# Shaping a nanobody against an Enterococcus transposase

The target is the transposase IS111A/IS1328/IS1533 N-terminal domain-containing protein from Enterococcus.

Target sequence: MTFIFAFDVSKGKSYKVLYHNQQCLTEGKVCHNQEEFRQLLEEITVLPETPEIIFEATGVSSRPLEKFCQNNRLAYCLLNFLERDILALSYHLKLNKRREQNQPLHYLYKRAVLL

Starting nanobody, numbered sequentially along its chain: QVQLQESGGGLVMTGGSLRLSCAVSGRTSSINTMAWFRQAPGKEREFVSGMFVSLDLPYSADSVKDRFTISRDKTKNTVYLQMNSLKPEDTAVYYCAANVNKNGITGILRKYYDYWGQGTQVTVSS

Predicted starting complex, target first:
């Protein structure tokens, strides 16, 4: 059983979704600043297991989240844009089917499970 | 539309145990997360333990992780906090809280909790 913390990265902020066994436990916005990253670390630390952290590599926009993970010794996986559809086809777990509502998070979750 | 009522607080010696109860009533099907917070005199209210209700999945602050256990009795609509190996620093008013946010936002911050009980005093003496 694994926790997956998926991030849909934008300029200066991300939309995060916490999954456990394909079920969304929580979701929300996180701004890329020191205080909100401190709160994010505490949210991760209270979990019974360290989550797998996944987000798309978007260059400058994803760098703050990547630095957050590195500074706190959190393992993470960067996915490129091209892999999203290929990984979705090989994914066997039940996923959130609301593509029109949560496409980036759904895509990242599928890639997370395959890695 | 959710009501929370704590009970089970009291005076206990260092090393002792207490079990707090939180009776939950009202529109309980909307609850995403239940949690216990505590507030010592002159300090801010702090997170103790919480539970993702749909999975009965607990999570706890590091300072109490090995000593406190949150649990739930679905048939009685009651959430418990079992506190073992109590220390004087655990002296505080303990609050039960519920999050009903449809986006599933959860965390260790009081601002994410929509409903609160009145609190129950726990005093740990030497």
């Amino acid at each position: 059983m694994t926790f997956i913390f998926a991030f849909d990265v934008s300029k200066g902020k991300s939309y995060k979704v916490l999954y456990h066994n394909q079920q969304c436990l929580t979701e929300g916005k996180v701004c890329h600043n020191q205080e909100e990253f401190r709160q994010l670390l505490e949210e991760i630390t209270v979990l019974p297991e360290t989550p797998e952290i996944i987000f798309e590599a978007t260059g400058v926009s994803s760098r703050p989240l990547e630095k957050f993970c590195q500074n706190n010794r959190l393992a993470y996986c960067l996915l490129n844009f091209l892999e999203r559809d290929i990984l979705a086809l090989s994914y066997h777990l039940k996923l959130n089917k609301r593509r029109e509502q949560n496409q980036p998070l759904h895509y990242l979750y599928k890639r997370a499970v395959l890695l | 539309q959710v009501q929370l009522q704590e009970s089970g607080g009291g005076l206990v010696m260092t090393g002792g145990s207490l079990r707090l109860s939180c009776a939950v009533s009202g529109r309980t099907s909307s609850i995403n997360t239940m949690a216990w917070f505590r507030q010592a005199p002159g300090k801010e209210r702090e997170f103790v333990s919480g539970m993702f209700v749909s999975l009965d999945l607990p999570y706890s602050a590091d300072s109490v992780k090995d000593r406190f256990t949150i649990s739930r009795d679905k048939t009685k609509n009651t959430v418990y906090l079992q506190m073992n190996s109590l220390k004087p620093e655990d002296t505080a008013v303990y609050y039960c809280a519920a999050n009903v946010n449809k986006n599933g936002i959860t965390g260790i911050l009081r601002k994410y909790y929509d409903y609160w009980g009145q609190g129950t005093q726990v005093t740990v003496s030497s």

Every structure here, and every verdict on a mutation, comes from computer prediction rather than measurement.

## CDR2, CDR3 and the target's helix

What happens if the binder takes two mutations, L to F at position 55 and I to Y at position 108? In CDR2, L55 rests on the target's L25, while I108 in CDR3 lies against E42 and V46 of a target helix.

The pair comes out behind the starting design, our first reference, in the prediction. No reliable binding pose emerges. An aromatic ring may be too bulky at either site, but this step cannot tell us which.

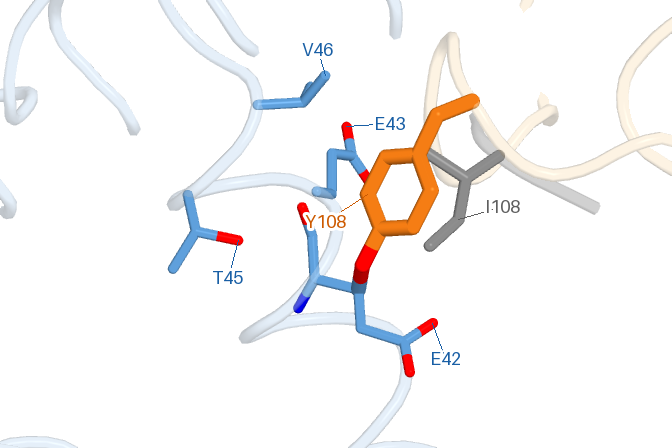
I to Y at position 108, with the old side chain in gray, the new one in orange and target residues E42, E43, T45 and V46 in blue. Throughout, dashed lines are the polar contacts of just the one model drawn; the text counts only contacts that most of the models share.

How about G to L at position 104, where the binder's CDR3 only grazes T26 and E27 on a target strand?

This variant falls behind the reference, and its placement on the target is uncertain. The loop may need glycine's flexibility or small size here.

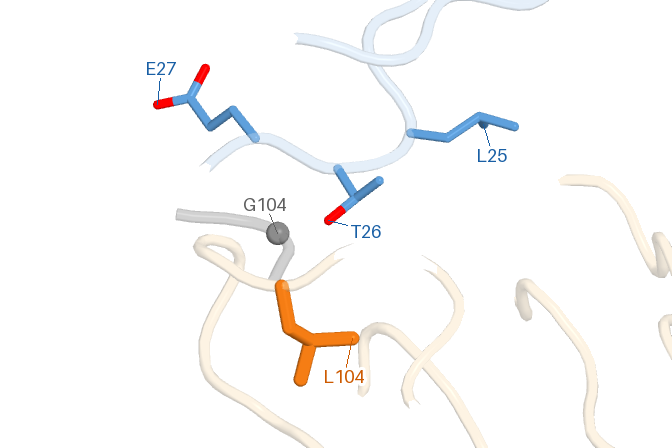
G to L at position 104, laid onto the earlier pose beside target residues L25, T26 and E27.

The ring of Y59 in CDR2 leans on the target's V46. What does Y to K at position 59 do?

The prediction puts it behind, with no dependable pose. A flexible, charged lysine is probably a poor substitute for a broad ring covering a nonpolar side chain.

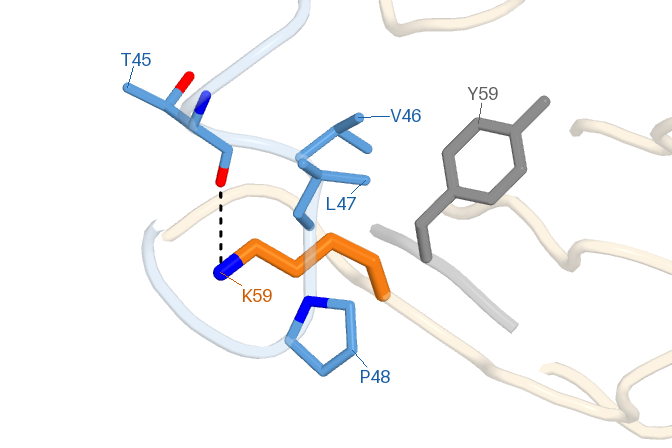
Y to K at position 59, near target residues T45, V46, L47 and P48.

Also in CDR2, L57 touches the target's F3. What follows from L to I at position 57, which moves the side chain's branch closer to the backbone?

It comes out ahead in the prediction and becomes the reference. I57 keeps the contact with F3 and adds the target's H20 and L25. Elsewhere, binder F52 reaches target L18, binder L55 meets target Q23, and framework residue K65 hydrogen bonds to the backbone of target T45. Isoleucine's shape seems to seat CDR2 more snugly against the strands.

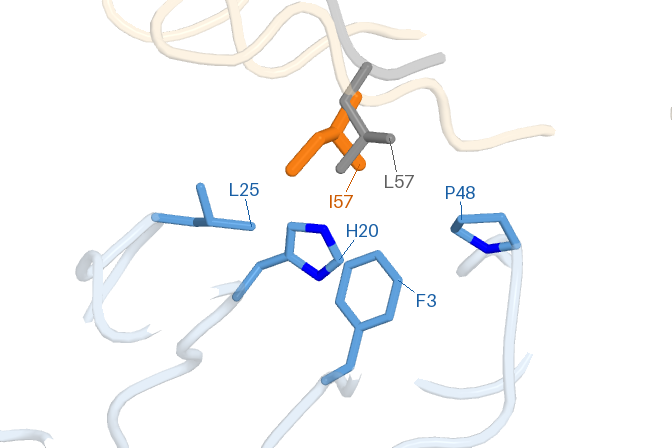
L to I at position 57, with target residues F3, H20, L25 and P48.

## CDR3 between strand and helix

The binder's I105 hydrogen bonds through its backbone to the target's T26 and lays its side chain against E43. How does I to V at position 105 fare?

Valine lands behind the reference. The backbone bond survives, but the contact with E43 goes, suggesting that the shorter nonpolar side chain no longer engages the helix.

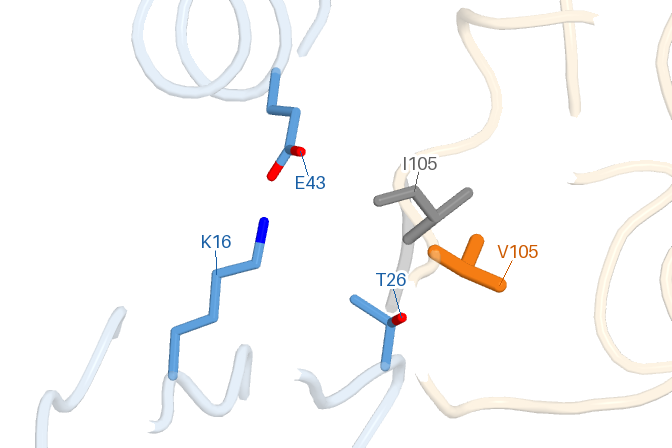
I to V at position 105, with target residues K16, T26 and E43.

What about G to T at position 107, a CDR3 site with no lasting contact with the target?

This step comes out far behind in the prediction, leaving no trustworthy pose. The glycine has no contact to lose, so the cause may be that the loop, as it stands, cannot accommodate a branched residue.

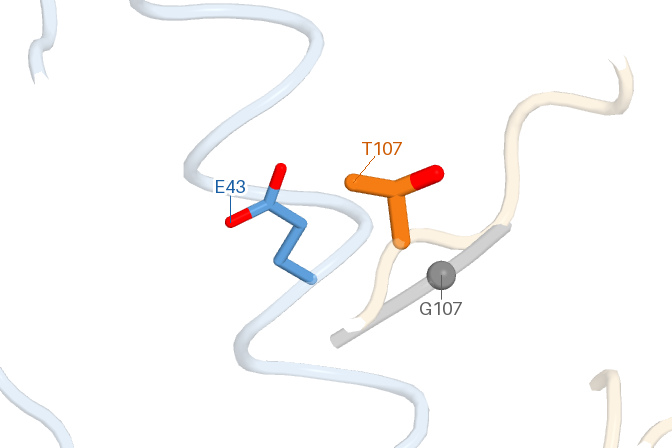
G to T at position 107, laid onto the earlier pose near target residue E43.

Return to the binder's I105, which spans the target's T26 and E43. What if the mutation is I to S at position 105?

The two designs finish about level, and the reference keeps isoleucine. Serine retains the backbone bond to T26 and hydrogen bonds to E43, while binder S54 gains a bond to target Q23. Set beside valine, this suggests that a polar link to E43 can stand in for a nonpolar one.

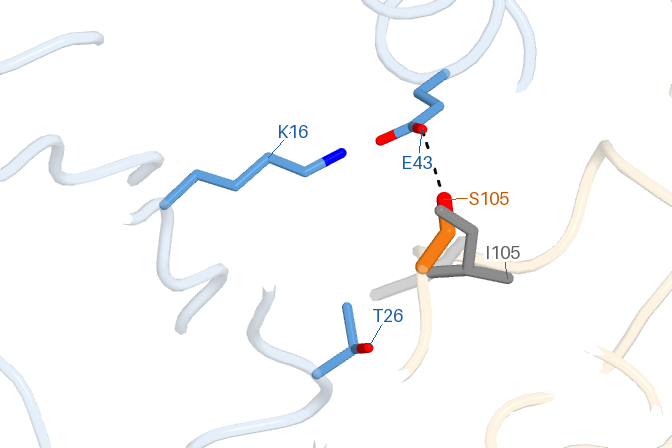
I to S at position 105, with target residues K16, T26 and E43.

## Around the target's L25 and V46

Binder L55 now sits against target Q23, and binder I108 against target E42, E43 and V46. Where do L to N at position 55 and I to L at position 108 leave the design?

They leave it far behind the reference, without a convincing pose. Asparagine gives up nonpolar surface and leucine presents a different shape to the helix; either could be responsible.

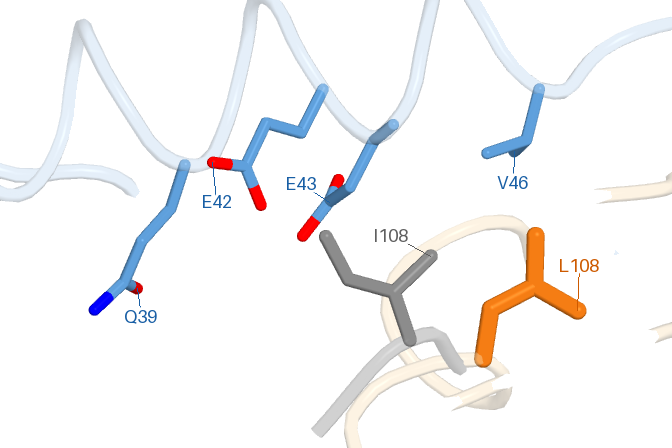
I to L at position 108, laid onto the earlier pose beside target residues Q39, E42, E43 and V46.

In CDR2, F52 covers the target's L18, L25 and T26, and Y59 covers its V46. What comes of combining F to L at position 52 with Y to W at position 59?

The prediction places this pair far behind and cannot settle on a binding arrangement. Shrinking one aromatic residue while enlarging the other may spoil the fit, though their effects cannot be separated.

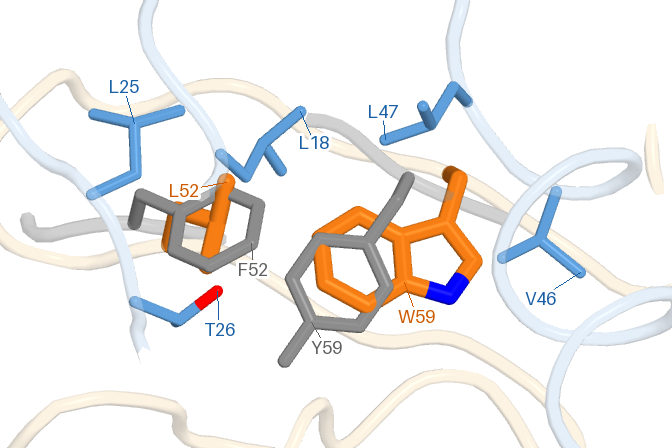
F to L at position 52 and Y to W at position 59, with target residues L18, L25, T26, V46 and L47.

The binder's P58 only brushes P48 in a target loop. Does P to G at position 58 matter?

It does: the variant comes out behind. Glycine still brushes P48, while contact with target L25 passes from binder I57 to L55. These shifts explain little, and proline may serve mainly to stiffen CDR2.

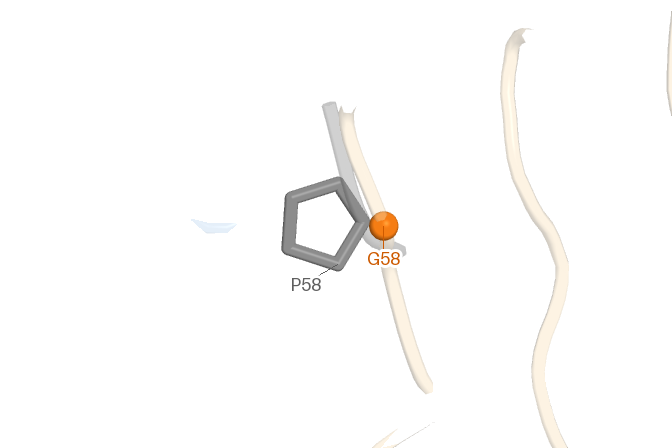
P to G at position 58, with no target residue close enough to be drawn.

The binder's Y59 and I108 both press on the target's V46, and I108 also meets its E42 and E43. What happens with Y to H at position 59 and I to V at position 108?

The design drops far behind the reference, and its pose is in doubt. Both replacements are smaller, so they may leave V46 poorly covered, although neither can be blamed individually.

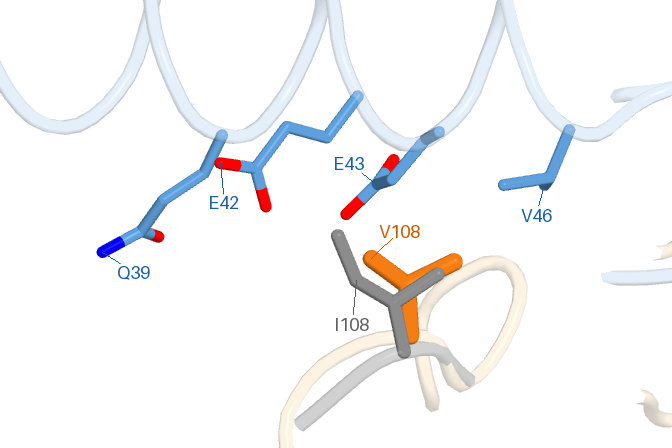
I to V at position 108, with target residues Q39, E42, E43 and V46.

With the binder's L55 resting on the target's Q23, what is the effect of L to V at position 55 alone?

Valine moves ahead in the prediction and joins I57 in the reference. V55 lies against target L25, which I57 lets go. Binder F52 also reaches target L47, and binder S54 hydrogen bonds to Q23. A compact nonpolar side chain plausibly suits L25 while leaving the polar Q23 to serine.

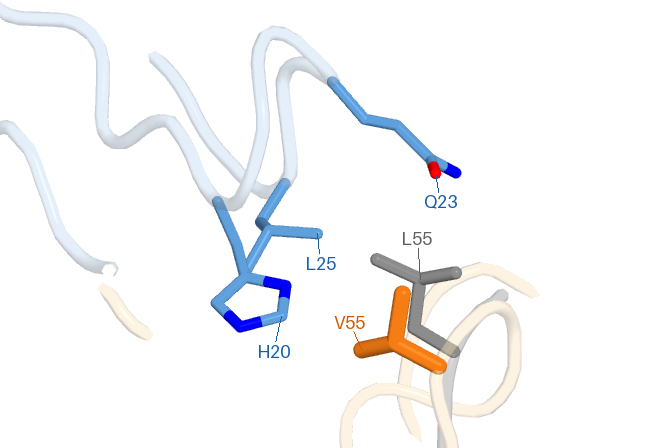
L to V at position 55, with target residues H20, Q23 and L25.

## Along the target's strands

In CDR3, N103 lightly touches the target's Y15 and E27. What does N to E at position 103 bring?

The result is roughly a tie, so the reference stands. E103 only skims E27, perhaps too loosely for the two negative charges to matter much.

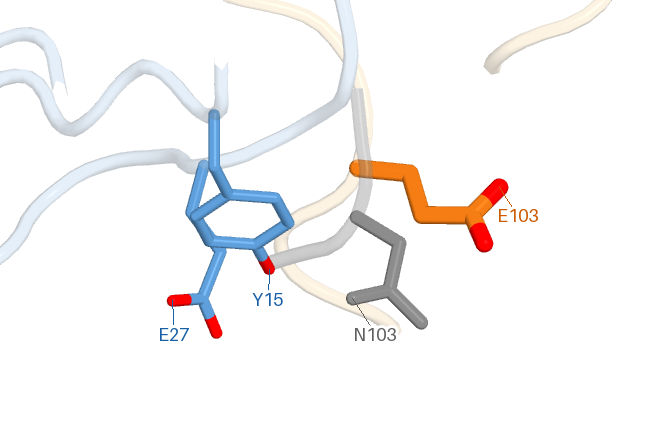
N to E at position 103, with target residues Y15 and E27.

Binder F52 now lies across target L18, L25, T26 and L47, and binder S54 bonds to target Q23. How do F to I at position 52 and S to N at position 54 fare together?

They come out far behind in the prediction, with no reliable placement on the target. Both steps that remove the F52 ring do badly, hinting that this patch needs its broad face, but each includes a second mutation.

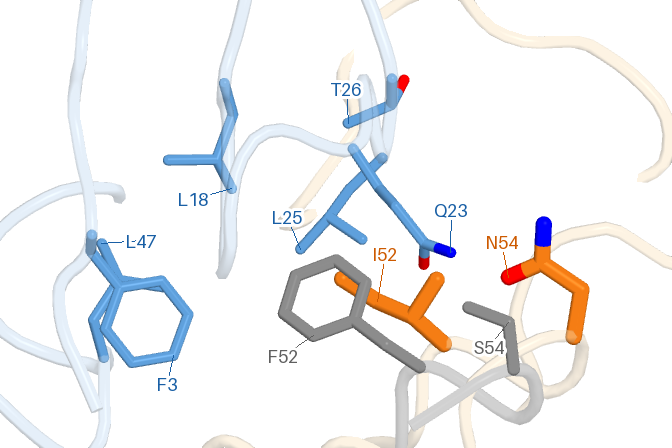
F to I at position 52 and S to N at position 54, with target residues F3, L18, Q23, L25, T26 and L47.

The binder's T106 rests against the target's E43 and hydrogen bonds to it, while neighboring G107 still makes no consistent contact. What follows from T to S at position 106 together with G to T at position 107?

The pair comes out ahead, and both mutations enter the reference. S106 keeps the bond to E43, and T107 grazes the target's T26, E43 and V46. Recall that T107 falls far behind when tried alone. A slimmer neighbor may make room for it, though the binder has also acquired V55 since that step.

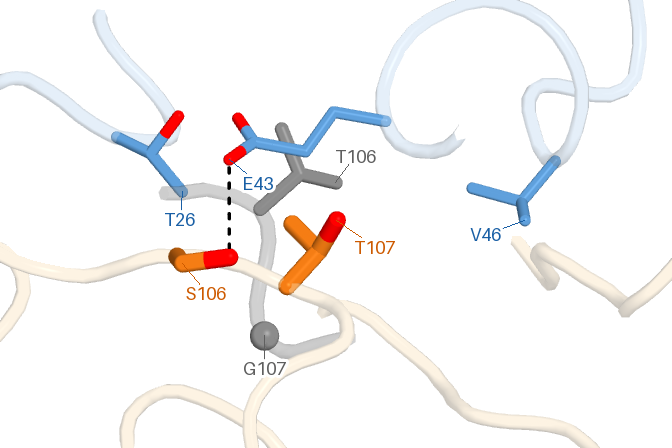
T to S at position 106 and G to T at position 107, with the old binder laid onto the new pose beside target residues T26, E43 and V46.

Binder S106 bonds to the acidic E43 of the target. What does a positive charge do here, through S to R at position 106?

Arginine finishes far behind in the prediction. It lies against target E27 and forms a salt bridge there instead of bonding to E43, and binder K65 loses its bond to the backbone of target T45. The long side chain may pull the binder out of position, at a cost the salt bridge does not repay.

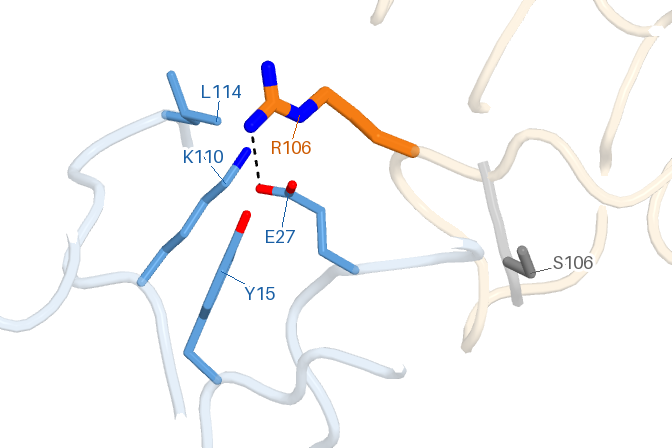
S to R at position 106, with the old binder laid onto the new pose beside target residues Y15, E27, K110 and L114.

In CDR2, V53 has no regular contact with the target, while N103 in CDR3 now leans on the target's E27. Where do V to L at position 53 and N to E at position 103 lead?

Together they pull ahead and become the reference. L53 likewise makes no lasting contact, E103 merely brushes target Y15, E27 and G28, and binder S106 loses its bond to target E43. These contacts do not explain the gain. Since E103 alone makes little difference in an earlier reference, leucine may help indirectly, but it is not tested by itself.

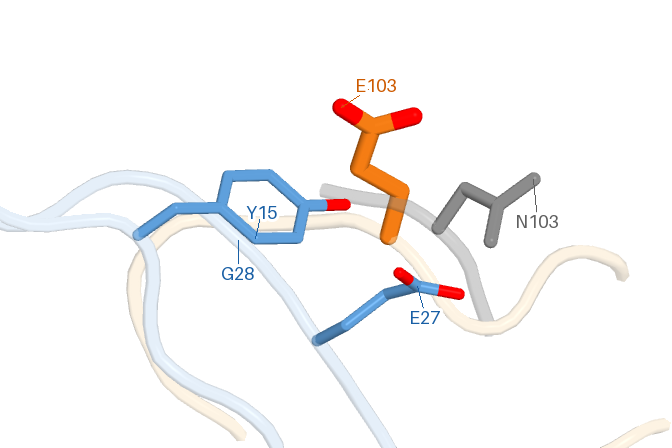
N to E at position 103, with target residues Y15, E27 and G28.

The backbone of binder G104 now hydrogen bonds to the backbone of target E27. What is the effect of G to D at position 104?

Aspartate comes out behind in the prediction. That bond disappears, and D104 only skims target E27, G28 and K29. Binder F52 picks up target L47, but binder N32 loses its bond to target L25, and binder K102 its bonds to target T26 and E27. As with leucine, a side chain here probably keeps the loop from lying close along the strand.

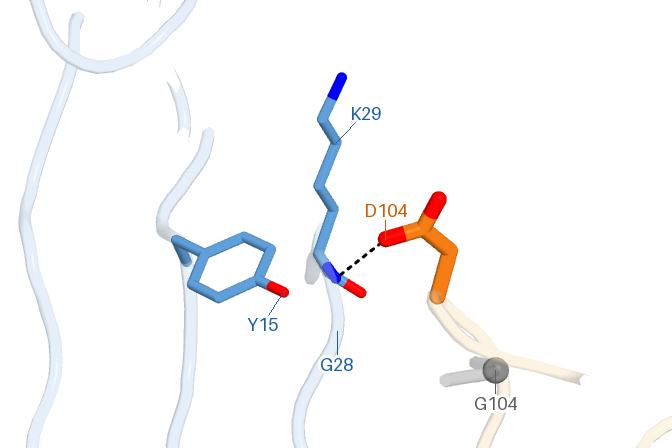
G to D at position 104, with the old binder laid onto the new pose beside target residues Y15, G28 and K29.

## The interface as a whole

The best design carries L53, V55, I57, E103, S106 and T107. It comes out far ahead of the starting nanobody, with a confidently predicted interface.

Final sequence: QVQLQESGGGLVMTGGSLRLSCAVSGRTSSINTMAWFRQAPGKEREFVSGMFLSVDIPYSADSVKDRFTISRDKTKNTVYLQMNSLKPEDTAVYYCAANVNKEGISTILRKYYDYWGQGTQVTVSS

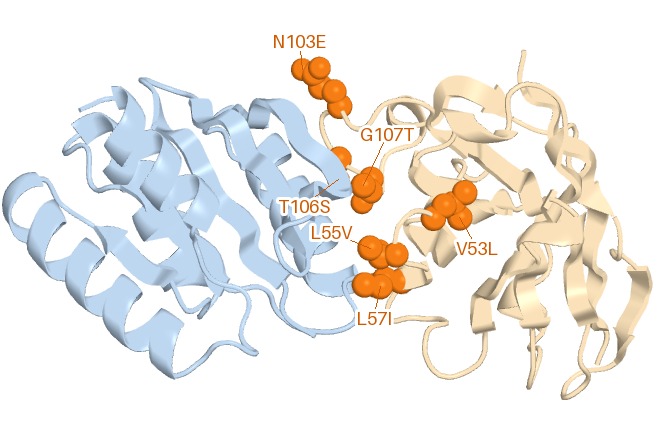
The whole final complex, with the target in pale blue, the binder in pale orange and the side chains that differ from the start as orange spheres.

What does this target want from a binder? On its strands, the predictions favor closely fitted nonpolar side chains from CDR2: isoleucine at 57 against target F3 and H20, valine at 55 against L25, and probably phenylalanine at 52 across L18, L25 and T26. Beside them, binder S54 bonds to target Q23, and proline is preferred to glycine at 58.

On the helix, the favored design surrounds target V46 with binder F47, Y59 and I108. Lysine at 59 falls behind, as does every paired mutation involving 59 or 108, so tyrosine and isoleucine are the safest choices there.

In CDR3, the predictions favor backbone bonds from positions 102 and 104 to target E27, with glycine at 104. They accept isoleucine or serine at 105, and favor serine at 106 together with threonine at 107. They argue against leucine or aspartate at 104, valine at 105, arginine at 106, and adding threonine at 107 without regard to the residues around it.